Sequence variants of an antibody Fv modelled against a bacterial excisionase family protein

The starting design was an antibody Fv, made up of VH and VL domains, that sat across strands, loops and helical residues of a bacterial excisionase family DNA binding protein. All structures and binding effects described here were computed, not measured, and may be in error.

Target sequence: MRSAPKPASVTIAELAEQWGCSDKTVRRLISSGQLPAYRVGKRLIRILQEDADSFARRIPSAKVVA

Starting design: VH: QVQLQQSGPRLVRPSQTLSLTCAISGDSISTNLAAWSWIRQSPSRGLEWLGRTWFLARWLNDYAVSVKSRITVNPDTSRNQFTLQLNSVTPEDTALYYCARQNLELDSYSQVFHYWGQGTLVTVSS VL: QSALTQPASVSGSPGQSITISCTGTSSVFKYKNYLSWYQQHPDKAPKVLLYEVSKRPSGVSSRFSGSKSGNTASLTISGLQAEDQADYHCSSHTKNELVVFGGGTKLTVL

Predicted complex (target, then binder):
């Protein structure tokens, strides 16, 4: 049984929900350069789902705050 | 003012491919402020979002699960337009097809369609 | 069958208030800020009335208001007018499908 496909990109809030962590945690990973992100308009930052998945595979679950 | 102009055949036979084009004026298809969607409407299913193409670092696609195996949405940057291809159609694909500009400038939790094409009634029949 | 359920029709008289419901599952309503409403007159494309449950775009009358409680969102039209006769669609975004629409509600102004 496959899970439903994820969208190709997510916002900071959507990724925080997906990972079970705070928006601030995601923002920290972006600002430190660990997680690539892209600006959409003036207020929105989006993360490619493939980049988020690659990052999550490299990190032991104990490092991602839920 | 953003305007979306649709074109394409209005009659398609079962098992063939439905192809539609949406030409954009007043905006660039490559904008990072929008995604470019296809939505269809029928009496039995109402409005149904099918999929989109959009640019964020590279061209991305998102497709509805119900049509994912049969749909392709492609940008054409040189003509500032995007296309719908829906393969292996059946009479259940008969619907009024819209292209629409999905606004990405709003809050991260909102995805709103402010600009729509004029609609194309596509009939799938022998 | 849609993940968002609306009544097929509602009706009201000029000057009255009416409410159109949009009910989903808890998974559909997990992100309550994704909820929007569209008005569609015959032979026209839908036009956005409300987004993020209750926010109105510029140019939309304050007679249109929205709310959400539990798994049900509501569109309320106060001071009903003849031009309000149209179809109304709710829409949301789920993690499994990027955009979903309700089945639509036909409003008749008597």

Binder residues carry the prefix H: (heavy chain) or L: (light chain), and target residues have none. Numbering is sequential along each chain and follows no antibody scheme.

CDR-H2 supplied much of the initial interface. H:W54 lay against S9 and R46, H:L56 against Y38 and R46, H:A57 against Y38, and H:L60 against A8 and L48, while H:R58 formed a salt bridge with E50. H:N32 and H:D62 hydrogen-bonded to the backbones of R39 and A8, respectively. H:L33 touched G41, H:V65 touched P5, and H:L104 rested on V40. From the light chain, L:K30 paired with E17 and L:Y34 hydrogen-bonded to E14.

(1) The mutations H:L60->K in CDR-H2 and H:Y109->P in CDR-H3 reduced predicted binding, and the starting design remained the parent. H:L60 had covered the nonpolar A8 and L48, whereas H:Y109 had only grazed A13. The candidate could not be placed reliably, so its contacts were unknown. A charge on a hydrophobic patch or a proline constraining the loop could each have been responsible.

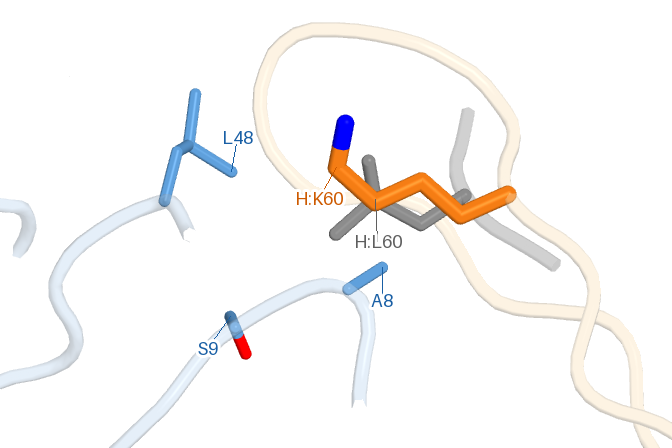
H:L60->K beside target A8, S9 and L48, with the old side chain in gray, the new one in orange and target residues in blue. In every panel, a dashed line is a polar contact in that particular model; the description keeps to bonds found in a majority of the models.

(2) A candidate with L:H93->R and L:K95->I, both in CDR-L3, was far superior by the score and became the parent. Neither original residue had held a steady contact. L:R93 now hydrogen-bonded to the backbone of P5, and L:I95 lay against A4. The pose shifted: H:L33 moved from G41 to V40, H:N32 also met V40, H:W54 reached A8, and L:K30 lost its salt bridge with E17. A long hydrogen-bond donor and a nonpolar side chain plausibly suited the target's N-terminal loop, although their contributions were not separated.

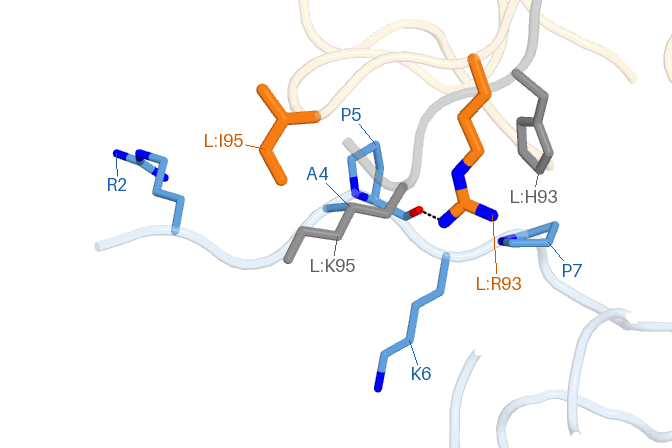
L:H93->R and L:K95->I near target R2, A4, P5, K6 and P7, with the old binder laid onto the new pose.

(3) L:L98->Y, also in CDR-L3, greatly reduced predicted binding and was not kept. The leucine had stretched along P5, K6 and P7, of which the tyrosine retained only P7. H:N32 lost its contact with V40 and H:Y109 its contact with E14, although L:K30 paired with E17 again. The larger, polar-tipped ring probably fitted this proline-rich loop less closely.

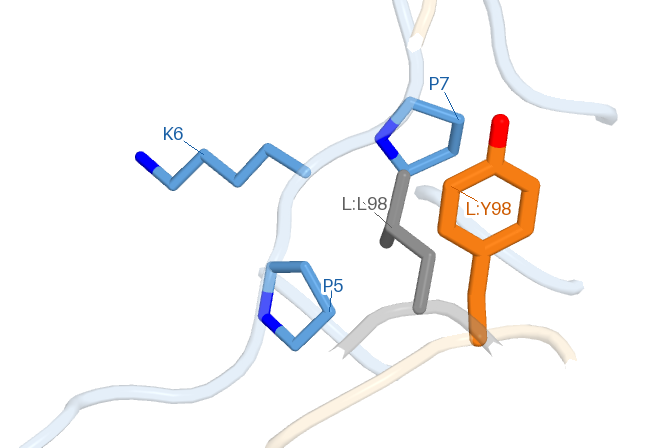
L:L98->Y alongside target P5, K6 and P7.

(4) With H:L33->Y in CDR-H1 and H:L60->I, the candidate was inferior to the parent by the score. H:Y33 lay on G41 where the leucine had lain on V40, and H:I60 still covered A8 and L48. Elsewhere, H:W54 left A8, and a hydrogen bond from the H:S108 backbone to T11 disappeared. Either the added bulk or the altered branching may have disturbed neighbouring contacts.

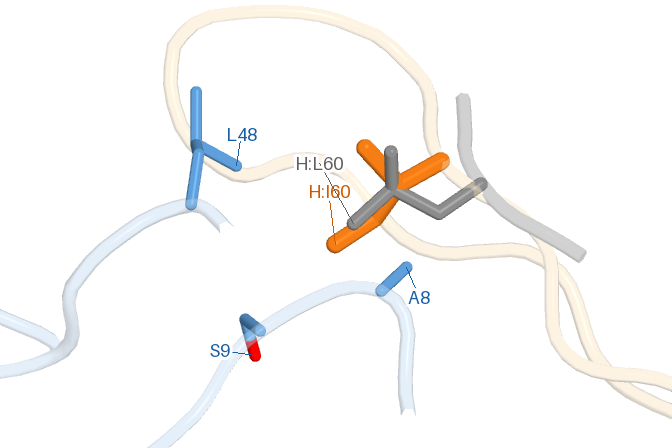
H:L60->I with target A8, S9 and L48.

(5) Combining H:W54->V in CDR-H2 with H:L104->I in CDR-H3 reduced predicted binding, so the parent was retained. The tryptophan had spanned A8, S9 and R46, but valine made no persistent contact. Either residue at H:104 only brushed V40, L44 and R46. Packing of H:D62 on A8 and L:L98 on K6 was also lost, as was the bond to T11. Removal of the broad indole surface was the likelier cause, though it was not tested alone.

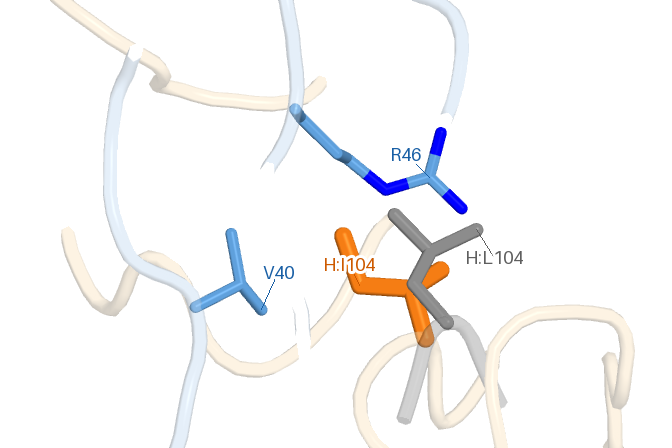
H:L104->I near target V40 and R46.

(6) The single CDR-L3 mutation L:N96->Y was inferior by the score and was dropped. Asparagine and tyrosine alike made only glancing contact with P5, so the local contacts did not explain the result. L:R93 gained a salt bridge with E14, but L:I95 left A4, H:D62 no longer packed against A8, and the bond to T11 was lost. The effect may have been transmitted through the shape of the loop.

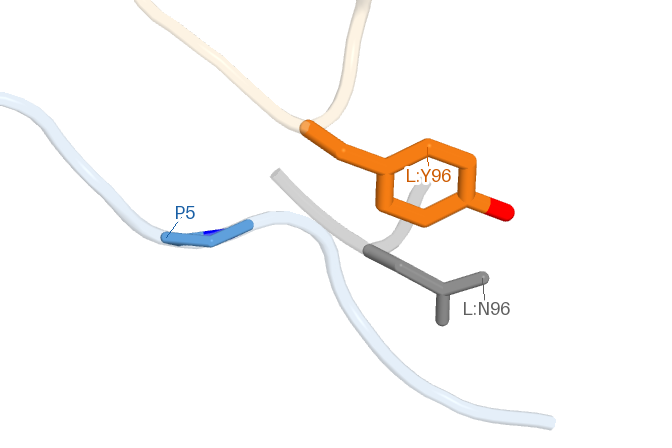
L:N96->Y next to target P5.

(7) H:S110->G in CDR-H3 improved predicted binding, and this candidate became the parent. The serine had been at the edge of contact with E14 and R46, the glycine had no steady partner, and no other contact changes were seen. The contacts therefore did not account for the gain. Glycine permits backbone angles that other residues disfavor, and may have let the loop settle more easily.

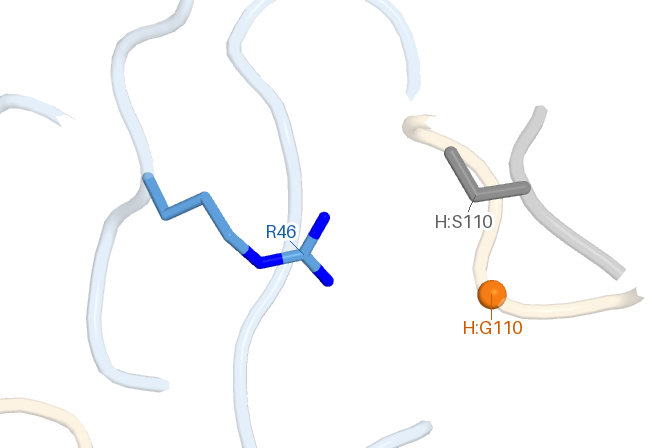
H:S110->G near target R46.

(8) Pairing H:N32->Y in CDR-H1 with H:L60->V gave a candidate far inferior by the score. H:Y32 kept the hydrogen bond to the R39 backbone but lost V40, and the shorter H:V60 reached A8 without L48. H:W54 came away from A8 and R46, and H:L56 from R46. New contacts of H:R58 with L48 and D51, and of L:K30 with E17, evidently did not compensate. The pair appeared to loosen the packing around CDR-H2, and neither mutation was kept.

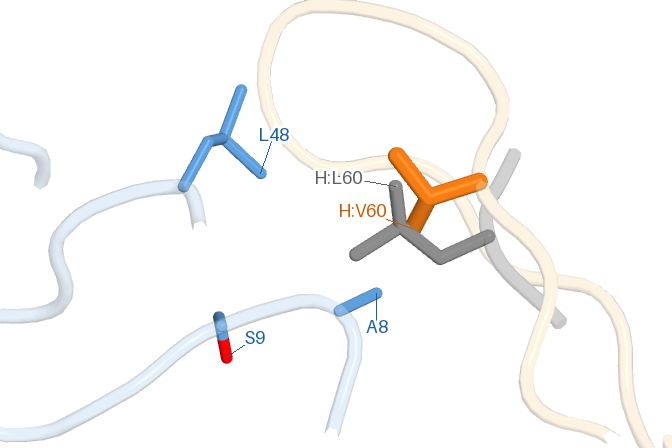
H:L60->V beside target A8, S9 and L48.

(9) After H:E105->D in CDR-H3, predicted binding was essentially unchanged, and the parent stood. The glutamate had only skimmed L44, and the aspartate, with the same charge on a shorter side chain, made no lasting contact. That marginal contact seemed to contribute little.

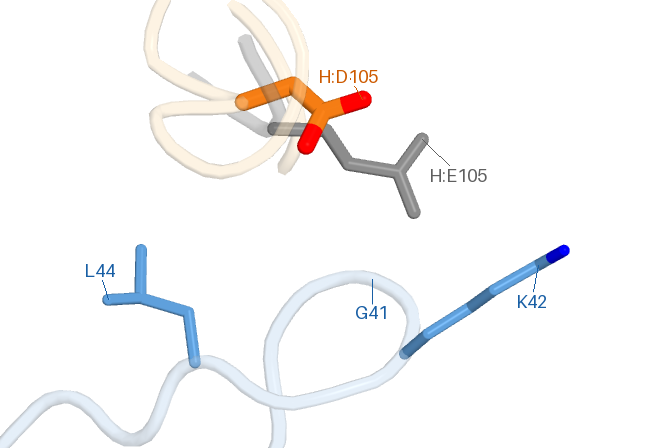
H:E105->D with target G41, K42 and L44.

(10) H:E105->A together with L:L98->F reduced predicted binding and was not carried forward. H:A105 still grazed L44, and L:F98 lay along P5, K6 and P7 as the leucine had, so the contacts offered no explanation. A poorer fit of aromatic rings at L:98 would agree with candidate 3, but removal of the charge at H:105 could also have mattered.

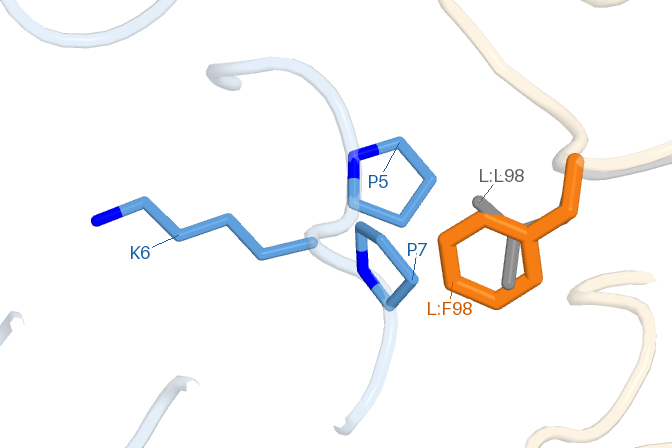
L:L98->F alongside target P5, K6 and P7.

(11) The candidate carrying L:E97->T in CDR-L3 was far inferior to the parent by the score. The glutamate had scarcely reached P5, and the threonine had no stable contact, yet the pose shifted. L:R93 exchanged its hydrogen bond to the P5 backbone for a salt bridge with E14, L:L98 left P5, and H:Y109 left E14. L:E97 may thus have helped to orient the neighbours that held the target's N-terminal loop.

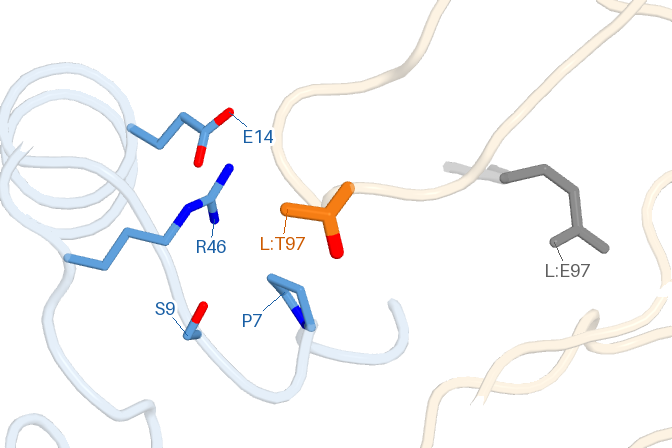
L:E97->T with target P7, S9, E14 and R46, with the old binder laid onto the new pose.

(12) When H:L60->R was combined with H:L104->Q, predicted binding was sharply reduced. In the parent, which was retained, H:L60 covered A8 and L48 while H:L104 lightly touched L44. No dependable pose was obtained for the candidate. As in candidate 1, a positive charge may have been unsuited to the nonpolar patch, although a second mutation again clouded the comparison.

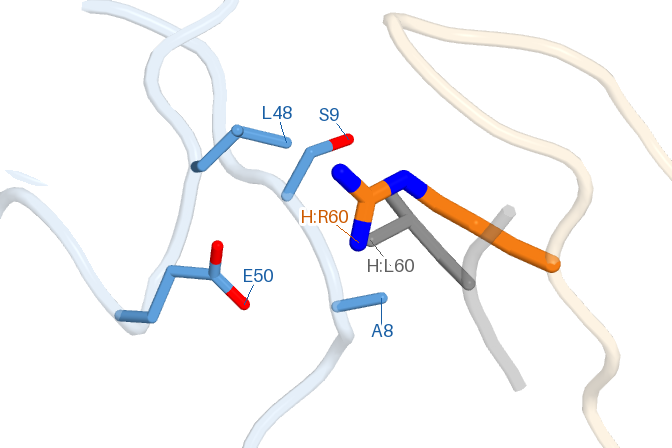
H:L60->R near target A8, S9, L48 and E50.

(13) The adjacent CDR-H2 mutations H:A57->F and H:R58->N greatly reduced predicted binding and were discarded. H:A57 had sat against Y38, and H:R58 had paired with the helical residue E50. The new pose was too uncertain to assign contacts. Neutral asparagine cannot form that salt bridge, and phenylalanine adds considerable bulk, so either or both may have contributed.

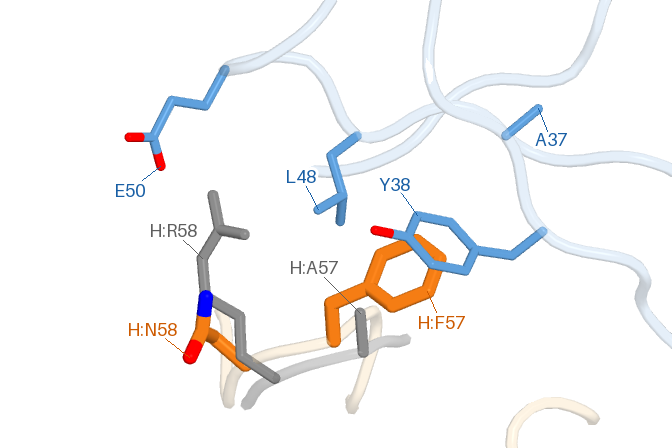
H:A57->F and H:R58->N near target A37, Y38, L48 and E50, with the variant laid onto the parent's pose.

(14) A candidate with H:N32->G and H:A57->F was inferior by the score, leaving the parent in place. Glycine lost the hydrogen bond to the R39 backbone and kept only faint contact with V40, whereas H:F57 still rested on Y38. The ring could apparently be accommodated, which pointed to the missing asparagine side chain without proving it responsible.

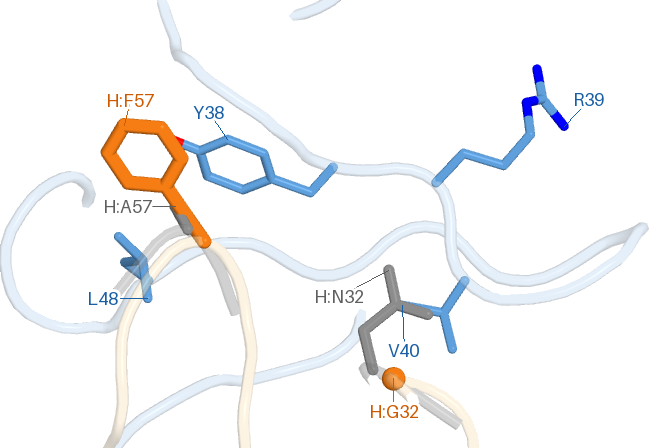
H:N32->G and H:A57->F with target Y38, R39, V40 and L48.

(15) H:N32->V with H:L60->A was far inferior by the score, and neither was adopted. The parent's residues had engaged R39 and V40, and A8 and L48, respectively, but the candidate had no reliable placement. Valine lacks a hydrogen-bonding side chain and alanine lacks the reach of leucine, so both sites may have been weakened at once.

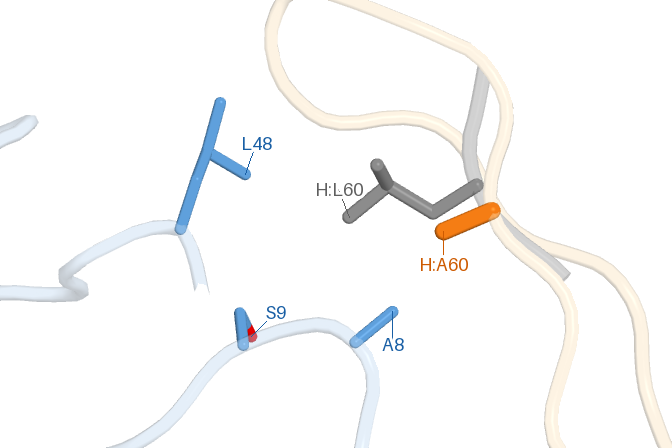
H:L60->A beside target A8, S9 and L48.

(16) The mutations H:L33->G and H:W54->Y left predicted binding about level with the parent, which was kept. Glycine retained only a trace of the leucine's contact with V40. H:Y54 gave up A8 and R46 but stayed against S9, hydrogen-bonding to its side chain and backbone. H:N32 gained a bond to the G41 backbone, while L:L98 left K6 and H:R52 approached the like-charged R46. The new hydrogen bonds may have offset the lost packing and possible repulsion.

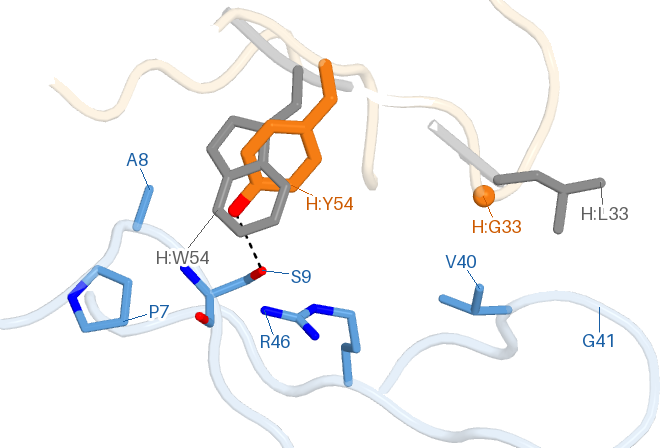
H:L33->G and H:W54->Y with target P7, A8, S9, V40, G41 and R46.

The best design overall was candidate 7, which carried L:H93->R, L:K95->I and H:S110->G. It was far superior to the starting design by the score, and its interface was predicted with confidence.

Final design: VH: QVQLQQSGPRLVRPSQTLSLTCAISGDSISTNLAAWSWIRQSPSRGLEWLGRTWFLARWLNDYAVSVKSRITVNPDTSRNQFTLQLNSVTPEDTALYYCARQNLELDSYGQVFHYWGQGTLVTVSS VL: QSALTQPASVSGSPGQSITISCTGTSSVFKYKNYLSWYQQHPDKAPKVLLYEVSKRPSGVSSRFSGSKSGNTASLTISGLQAEDQADYHCSSRTINELVVFGGGTKLTVL

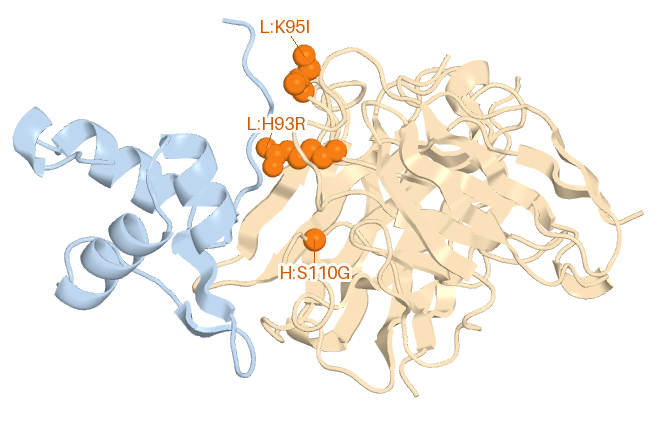
The whole final complex, with the target in pale blue, the binder in pale orange and the side chains that differ from the start as orange spheres.

Taken together, the predictions favored a binder that held both the target's strands and its N-terminal loop. On the strand side, this meant leucine at H:60 over A8 and L48, an aromatic ring at H:54 against S9, and asparagine at H:32 bonding to the R39 backbone. The best design also kept nonpolar H:L56 and H:A57 against Y38, and positively charged H:R58 opposite E50. These preferences were inferred from contacts and paired mutations, not from single changes.

Along the N-terminal loop, the predictions favored leucine at L:98 over P5 to P7, glutamate at L:97 in apparent support, and arginine at L:93 bonding to the P5 backbone. Isoleucine at L:95 came with that arginine, although its contact with A4 was not among those of the final interface. H:D62 and H:V65 added framework contacts on the same loop, H:Y109 and L:Y34 covered E14, and glycine was preferred to serine at H:110. The changes to avoid, by these predictions, were tyrosine at L:96 or L:98 and threonine at L:97, and less certainly phenylalanine at L:98, valine at H:54, and replacement of H:N32, H:R58 or H:L60.